The target was the bacterial toxin 33 domain-containing protein from Crocosphaera, represented by a sequence that may be just one domain of it. Its binding site combined an exposed tryptophan and other nonpolar side chains with several basic residues and a glycine-containing loop.

Target sequence: MTSNRNWRQDKLLTPYEIAKLKQSGADIHDLKGGKNASKKDLYKDEQGNIYIKLKGGIGLGEATGLNVNDFW

The starting design was a minibinder of 91 residues: LKLRVRRIEYIPGPDDDGPDYEIELPPISDKAIIERIYDFLEDNGLEPVAIKNKNGKDVRPDEPAPLAAFSFLSERDAYIFLRFMRRLLGQ

The two are predicted to dock like this:
């Protein structure tokens, strides 16, 4: 995982990717930290690393330690 | 359009902070201006709770879209952004 990425290129996780996280046992609400979870989304970088950001998508976000490629 | 901070009232869920503080903008499509806005947000640690286009839909930095509104969880952050935007747009 790296924090030097161009965060402006981060992409929102697709519904399919969110479903795979749920199937793995992840609690999406808990991943978002609980507080203001309805105002946060999950994003992925080019390498599939998952970050949490407010819906505006600005900045590096908060790393989850998860990667989308670990769940297929 | 005169820029101002609008307080957006809603009944928050048990885990949500409210209200939101919104600044409506004339639609901005100029890539250079958008990049300056994003640079300012990053440099000052400002994280909008929402960025919306002219149709009221969420937009994200990876999308080319006119930016028409920014919302913040913090009134302080909204006023910091307002002051910047007033200078940027010549108000």

All structures and binding outcomes described here were computed, and none was measured experimentally.

In the starting complex, E35, D39 and E42 on the binder's first helix formed salt bridges with target R8, while L41, P48 and I51 gathered around target I58. The binder loop carrying D15, D16 and D17 met the target near K35 and N36, and binder Y10 and D20 engaged target K39. Another binder loop, containing R60, P61 and D62, lay against target residues including R8, L12 and Y43. Each variant was made from the best design so far and compared with it, and every mutation was in the binder.

With Y38H, predicted binding stayed about the same. Tyrosine at this position in the first helix had rested against target I58, whereas the smaller histidine ring lay against target W7. One packing contact apparently compensated for the other, and the starting design was retained.

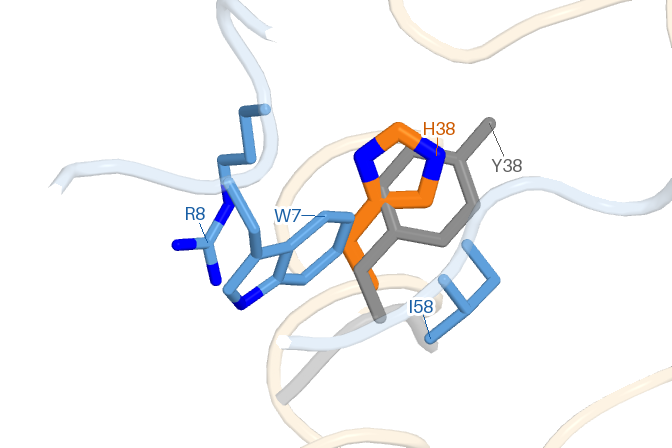
Y38H is shown with target W7, R8 and I58, with the old side chain gray, the new one orange and the target's residues blue. Each close-up shows one of several predicted models, with close polar atoms joined by dashes; the discussion ignores those that don't recur across predictions.

Applied to this binder, D15N+L41Y+E42Y+L46F was predicted to be highly detrimental to binding. The variant could not be placed reliably on the target. E42Y removed a carboxylate that had paired with target R8 and hydrogen-bonded to W7, L41Y put a larger ring beside target I58, and D15N neutralized a side chain near target H29. Lost charge pairing and crowding were both plausible causes, but no single mutation could be blamed.

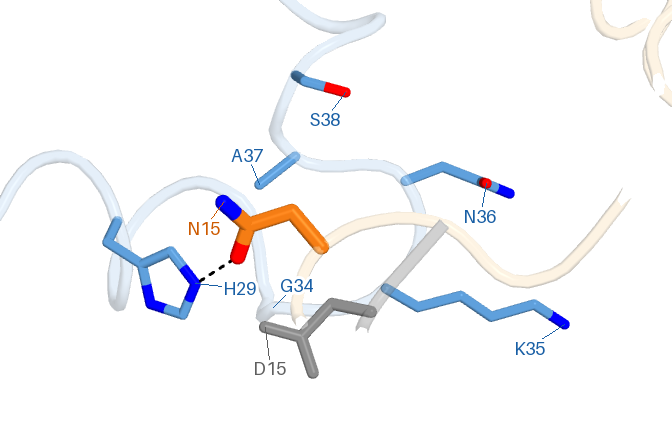
D15N is shown with target H29 and residues G34 through S38.

The I11E+D58N+L73D+R87K variant was expected to be about as able to bind as the starting design. Binder positions 11 and 87 made no persistent target contact, and position 58 only grazed target K55 with either side chain. In a binder loop, L73D traded packing against target K39 and L54 for a hydrogen bond to N36. Binder V49 gained contact with L54, while R60 lost its polar links to target D41 and Y43. Gains and losses may have balanced, and the mutations were not kept.

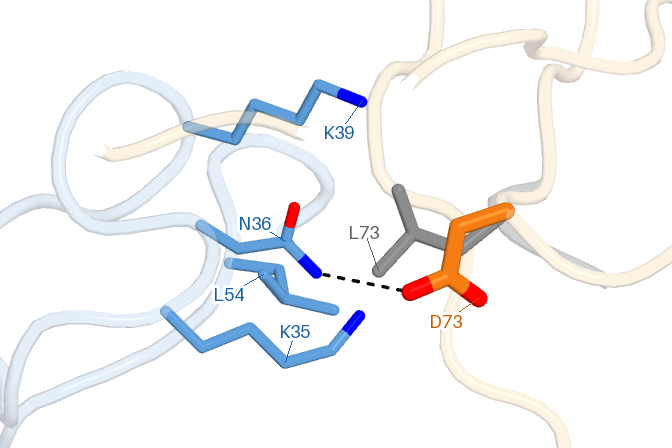
L73D is shown with target K35, N36, K39 and L54.

With R60L+L73N, predicted binding went down. No dependable complex emerged, so only the original contacts offered clues. Binder R60 had lain against target L12 and Y43, formed a salt bridge with D41, and hydrogen-bonded to Y43 and the K55 backbone. Leucine could supply none of those polar interactions. Since position 73 had just tolerated a small polar residue, R60L was the likelier cause.

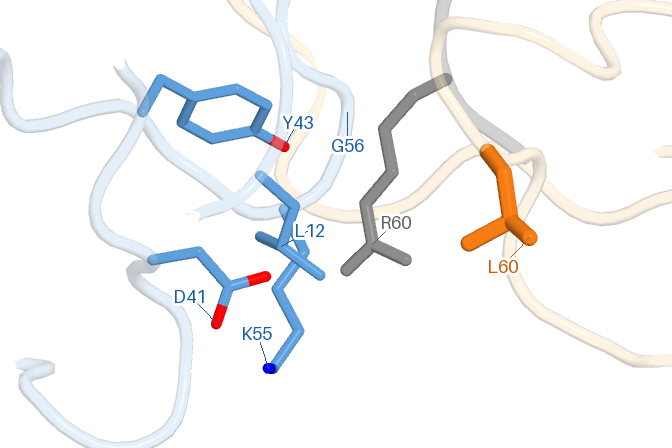
R60L is shown with target L12, D41, Y43, K55 and G56, with the variant laid onto the earlier design's pose.

On its own, R60K was predicted to be detrimental to binding. Lysine preserved the positive charge but only brushed target L12 and Y43, and the salt bridge and hydrogen bonds made by arginine disappeared. Charge alone was evidently insufficient. Arginine's longer reach and flat guanidinium group, which can donate hydrogen bonds in several directions, probably suited this mixed polar and aromatic surface.

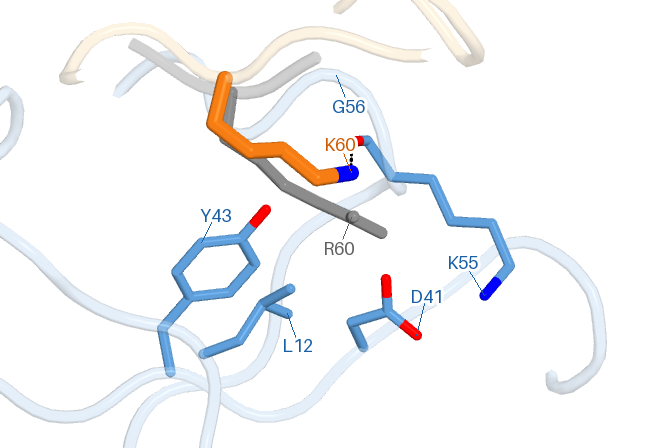
R60K is shown with target L12, D41, Y43, K55 and G56.

The I51S+D62E variant was expected to leave the binder less able to bind. On the binder's third strand, I51 had covered target G56 and I58, but serine scarcely reached G56. In the loop, D62 had made a backbone hydrogen bond with target R8 and a salt bridge with K11, both of which the longer glutamate lost. Either the reduced nonpolar contact or the poorer loop fit could have accounted for the decline.

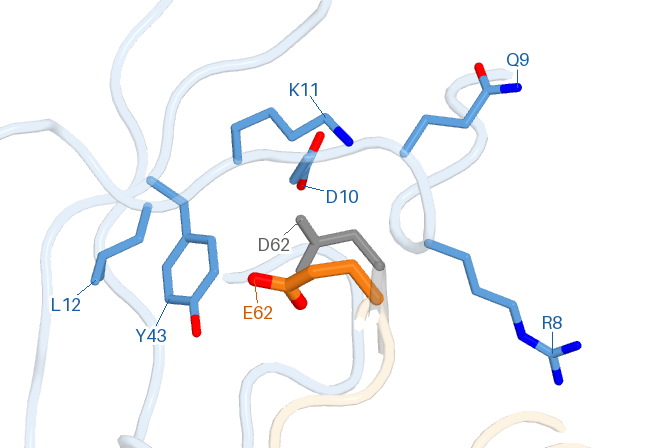
D62E is shown with target R8 through L12 and Y43.

With V49Y+A50S+D58E+P61Q, predicted binding fell sharply. The position of the binder on the target became uncertain. Previously, binder V49 had contacted target K39 and P61 had nestled among target W7, R8 and G57, while A50 and D58 were peripheral. A bulky tyrosine on the strand or the loss of proline's rigid ring might have disturbed the fit, although their effects could not be separated.

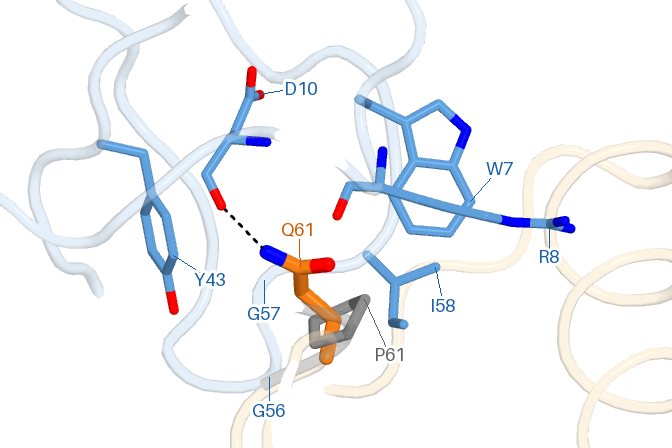
P61Q is shown with target W7, R8, D10, Y43 and G56 through I58.

The single mutation D62S was predicted to be beneficial for binding. Serine preserved the backbone hydrogen bond with target R8, settled against Q9 and hydrogen-bonded to the backbone of D10. The salt bridge with target K11 was lost, as was the hydrogen bond between binder D15 and target H29. A small, neutral hydroxyl apparently suited this stretch of backbone better than a carboxylate, and exposed salt bridges often contribute little because water competes for both charges. This variant became the best design so far.

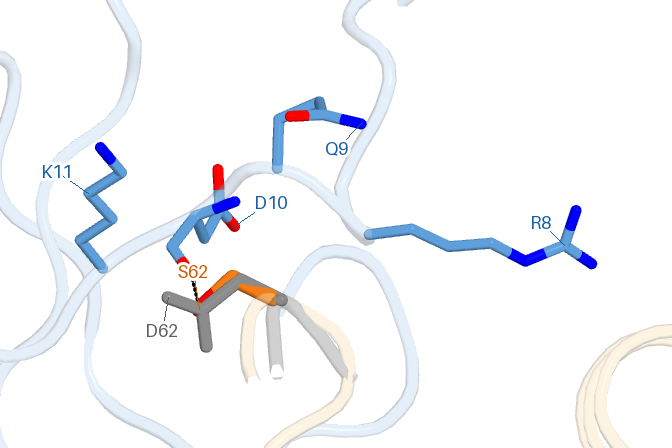
D62S is shown with target R8, Q9, D10 and K11.

The D15S+Y38D variant was expected to be far less able to bind than that design. It gave no trustworthy bound arrangement. Binder D15 had been held to target N36 through the backbone, a bond that serine could in principle also make. Y38D, however, replaced a ring lying on target I58 with a charge, next to the already acidic D39 and E42 of the binder helix. That made it a reasonable suspect, though it was not tested alone.

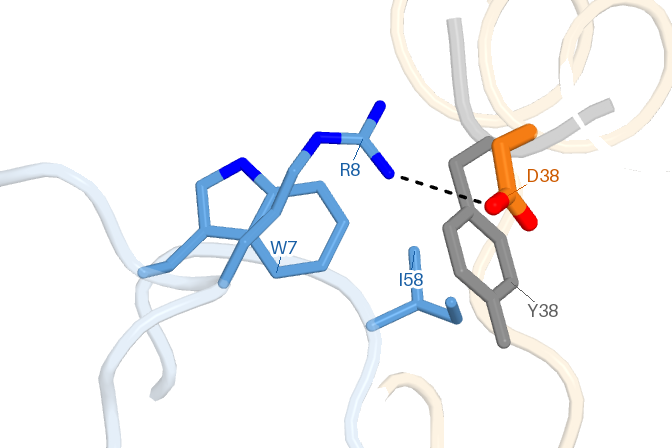
Y38D is shown with target W7, R8 and I58.

With D15S+P48S+V49M+P61H, predicted binding declined. S15 kept the backbone bond to target N36, and S48 still contacted target I58. M49 reached target L54 but lost the backbone bond that valine now made with K55, and H61 lay against target L12 instead of W7, R8 and G57. The binder also shifted, breaking the links from its Y10, D16 and D17 to target K39, S38 and K35, respectively. The new contacts apparently did not make up for this rearrangement.

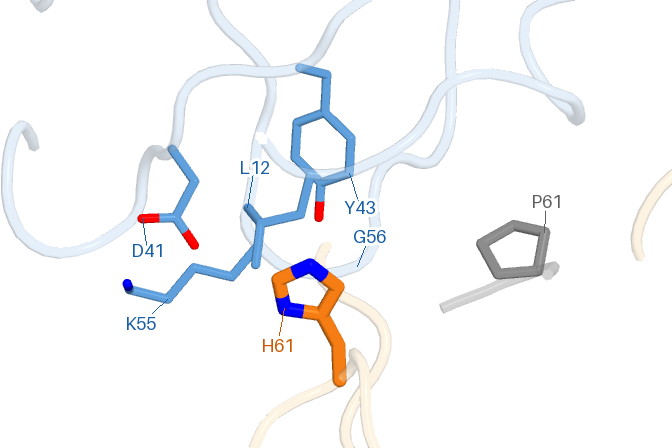
P61H is shown with target L12, D41, Y43, K55 and G56, with the old binder laid onto the new pose.

In combination, V49A+P61K was predicted to be strongly detrimental to binding. No well-defined complex was obtained. Alanine shortened the side chain that had touched target K39, while lysine replaced the compact proline with a flexible positive charge near target R8. Repulsion or a loosened binder loop offered possible explanations.

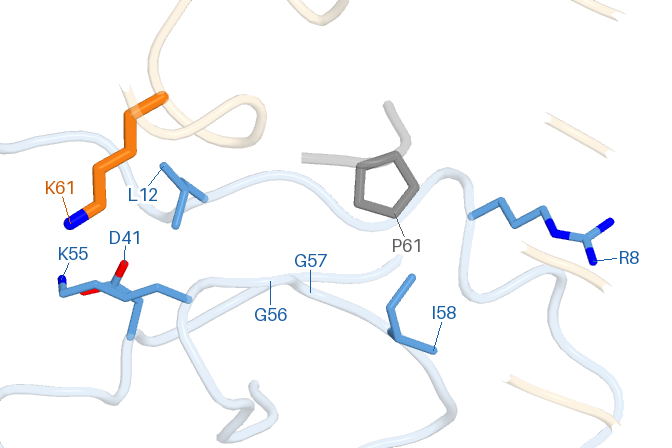
P61K is shown with target R8, L12, D41 and K55 through I58, with the variant laid onto the earlier design's pose.

The V49S+D58N variant was expected to leave the binder better able to bind. Serine gave up valine's contact with target K39 but retained the backbone bond to K55, and N58 remained at the edge of the interface. Binder L73 gained contact with target N36, while D17 lost its bonds to K35 and N36. These contacts did not readily explain the improvement. D58N had appeared in a neutral variant, which hinted at a role for V49S without establishing it. Both mutations were carried forward alongside D62S.

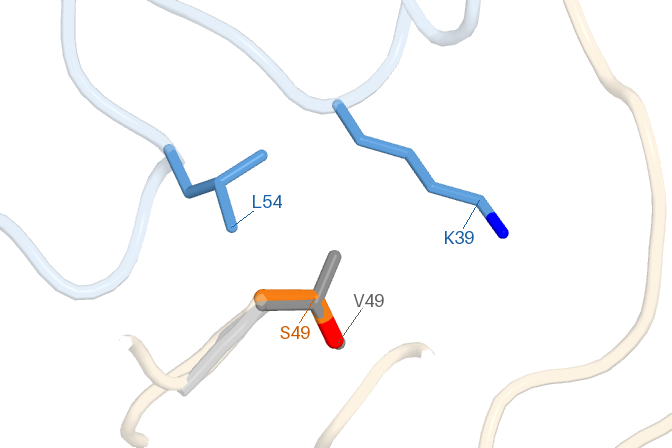
V49S is shown with target K39 and L54.

With D20K+Y38F, predicted binding dropped steeply. Phenylalanine still rested on target I58, as tyrosine had. On the binder's second strand, however, D20K replaced a salt-bridge partner of target K39 with a like charge that hardly touched it. The hydrogen bond from the binder's G18 backbone to K39 also vanished. Charge reversal was the more convincing explanation, although the missing tyrosine hydroxyl could have contributed.

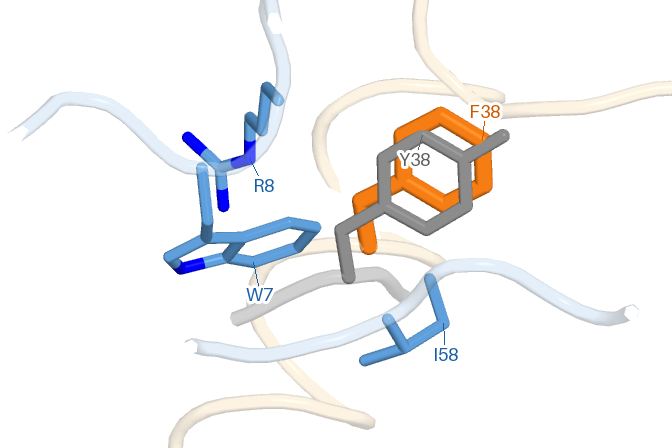
Y38F is shown with target W7, R8 and I58.

Applied alone, P61F was predicted to be very harmful to binding. Phenylalanine contacted target W7, R8 and I58 and made a backbone hydrogen bond with G56. Yet neighboring binder R60 lost its packing and hydrogen bond with target Y43, and binder S49 lost its backbone bond with K55. Proline probably helped by being compact and holding the loop in shape, an interpretation consistent with the earlier variants containing glutamine, histidine or lysine here.

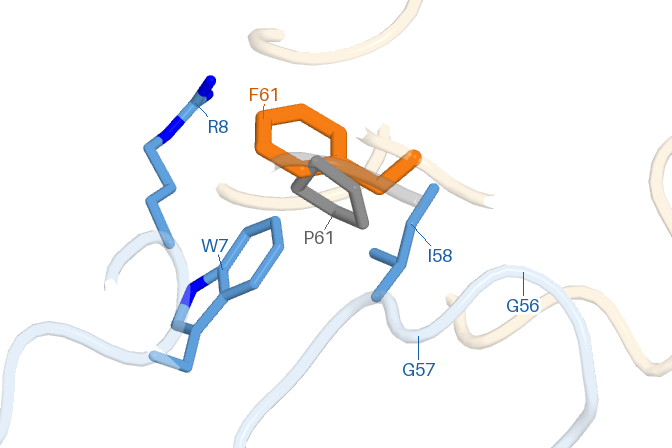
P61F is shown with target W7, R8, G56, G57 and I58.

The D15F+E47S+P48E+R60I variant was expected to bind less well. F15 leaned on target H29 but lost the backbone bond to N36, and S47 gave up a marginal contact. E48 lost proline's packing against target I58 and its backbone bond with G56. I60 touched target K11, L12 and Y43 without replacing any of arginine's polar interactions. The decline could have reflected losses in any of these binder loops.

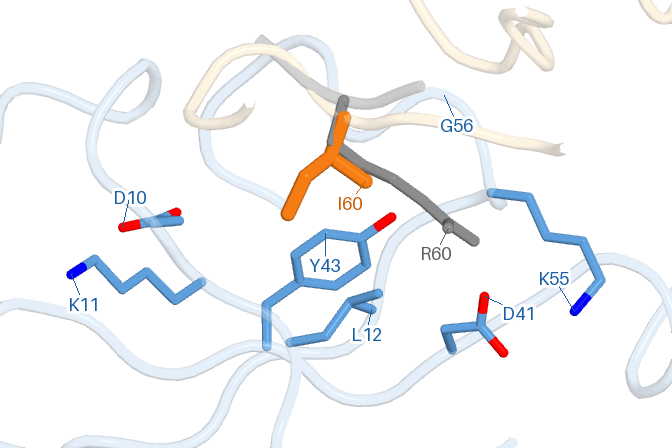
R60I is shown with target D10, K11, L12, D41, Y43, K55 and G56.

With K2L+Y38H+L46F+L73M, predicted binding went up. Binder position 2 had no lasting target contact, and F46, like leucine, only skimmed target I58. H38 again exchanged contact with I58 for W7. M73 touched the same target residues as leucine, N36, K39 and L54, and binder D17 recovered its salt bridge with K35 and its backbone's hydrogen bond to N36. Flexible methionine may have let this region settle better, but the gain could not be assigned to one mutation, and Y38H alone had been neutral earlier. The whole set entered the best design so far.

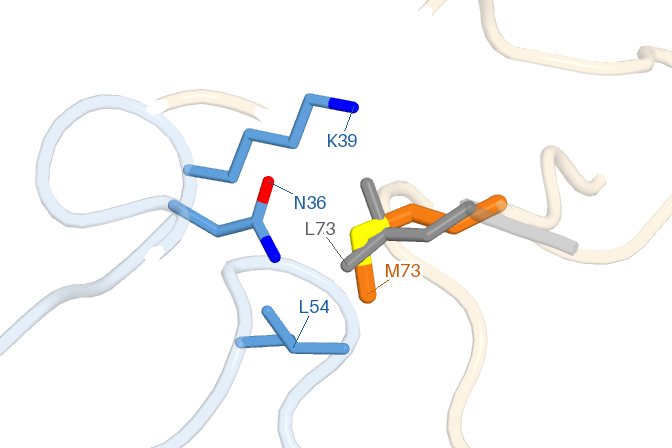
L73M is shown with target N36, K39 and L54.

Applied to that design, Y10F+S49D was predicted to be severely detrimental to binding. The variant had no convincing placement on the target. Y10F removed the hydroxyl that had hydrogen-bonded to target K39. S49D introduced a charge where serine had lightly touched target K39 and L54 through G56, and even with lysines nearby, stripping water from a carboxylate can be costly. Either change might have been responsible.

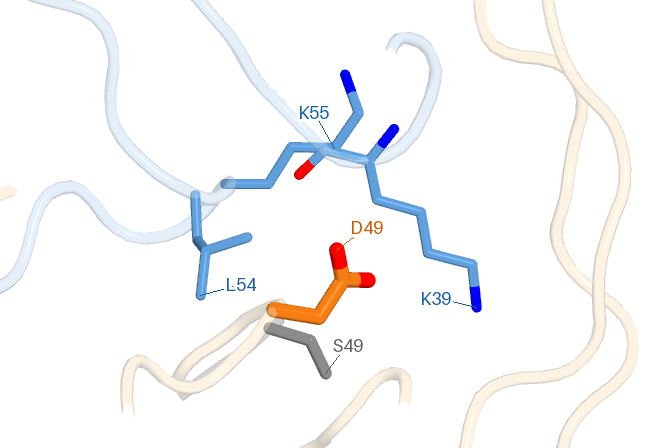
S49D is shown with target K39, L54 and K55.

The D15W+R60Y variant was expected to leave the binder much less able to bind. W15 maintained aspartate's contact with target G34 and its backbone bond with N36. Y60 still lay against target L12 and Y43, but lacked the salt bridge to D41 and the hydrogen bonds to Y43 and the K55 backbone. The missing polar interactions were the most evident explanation, though the bulk of tryptophan might also have mattered.

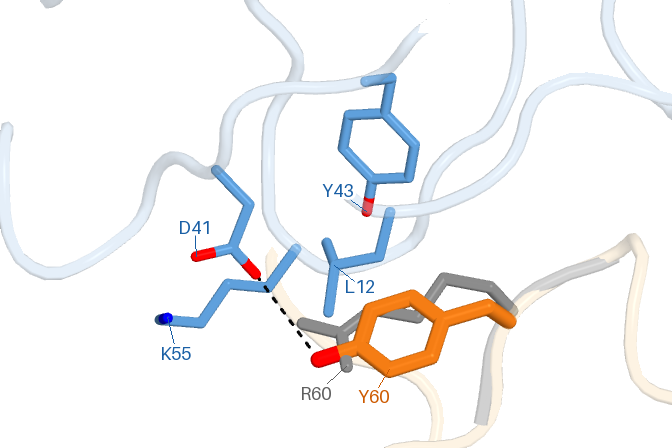
R60Y is shown with target L12, D41, Y43 and K55.

The best design overall carried K2L+Y38H+L46F+V49S+D58N+D62S+L73M. It was predicted to bind far better than the starting design, and its interface was modelled with confidence.

Final sequence: LLLRVRRIEYIPGPDDDGPDYEIELPPISDKAIIERIHDFLEDNGFEPSAIKNKNGKNVRPSEPAPLAAFSFMSERDAYIFLRFMRRLLGQ

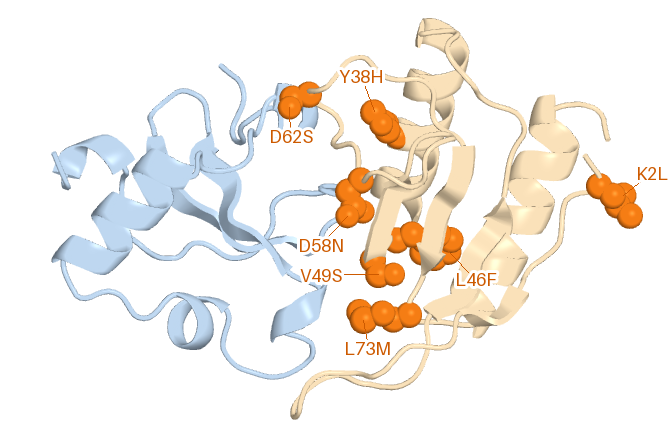
The whole final complex is shown with the target pale blue, the binder pale orange and the side chains that differ from the start as orange spheres.

Taken together, the predictions favored a binder with arginine at position 60 to engage target L12, D41, Y43 and the K55 backbone, proline at 61 against target W7, R8 and G57, and a small serine at 62 beside the target backbone from R8 to D10. These preferences had the clearest support, since each was tested by a single mutation. The favored design also presented acidic side chains to the target's basic residues, with E35, D39 and E42 facing R8, D17 facing K35 and D20 facing K39, assisted by the Y10 hydroxyl. Nonpolar L41, P48 and I51 covered target I58. Histidine or tyrosine suited binder position 38, while serine at 49 and methionine at 73 were favored only as parts of combinations.

The predictions argued most directly against lysine at binder position 60 and a bulky ring at 61. With less certainty, they discouraged other replacements at those positions or at D15, a positive charge facing target K39, and the removal of nonpolar contact with target I58.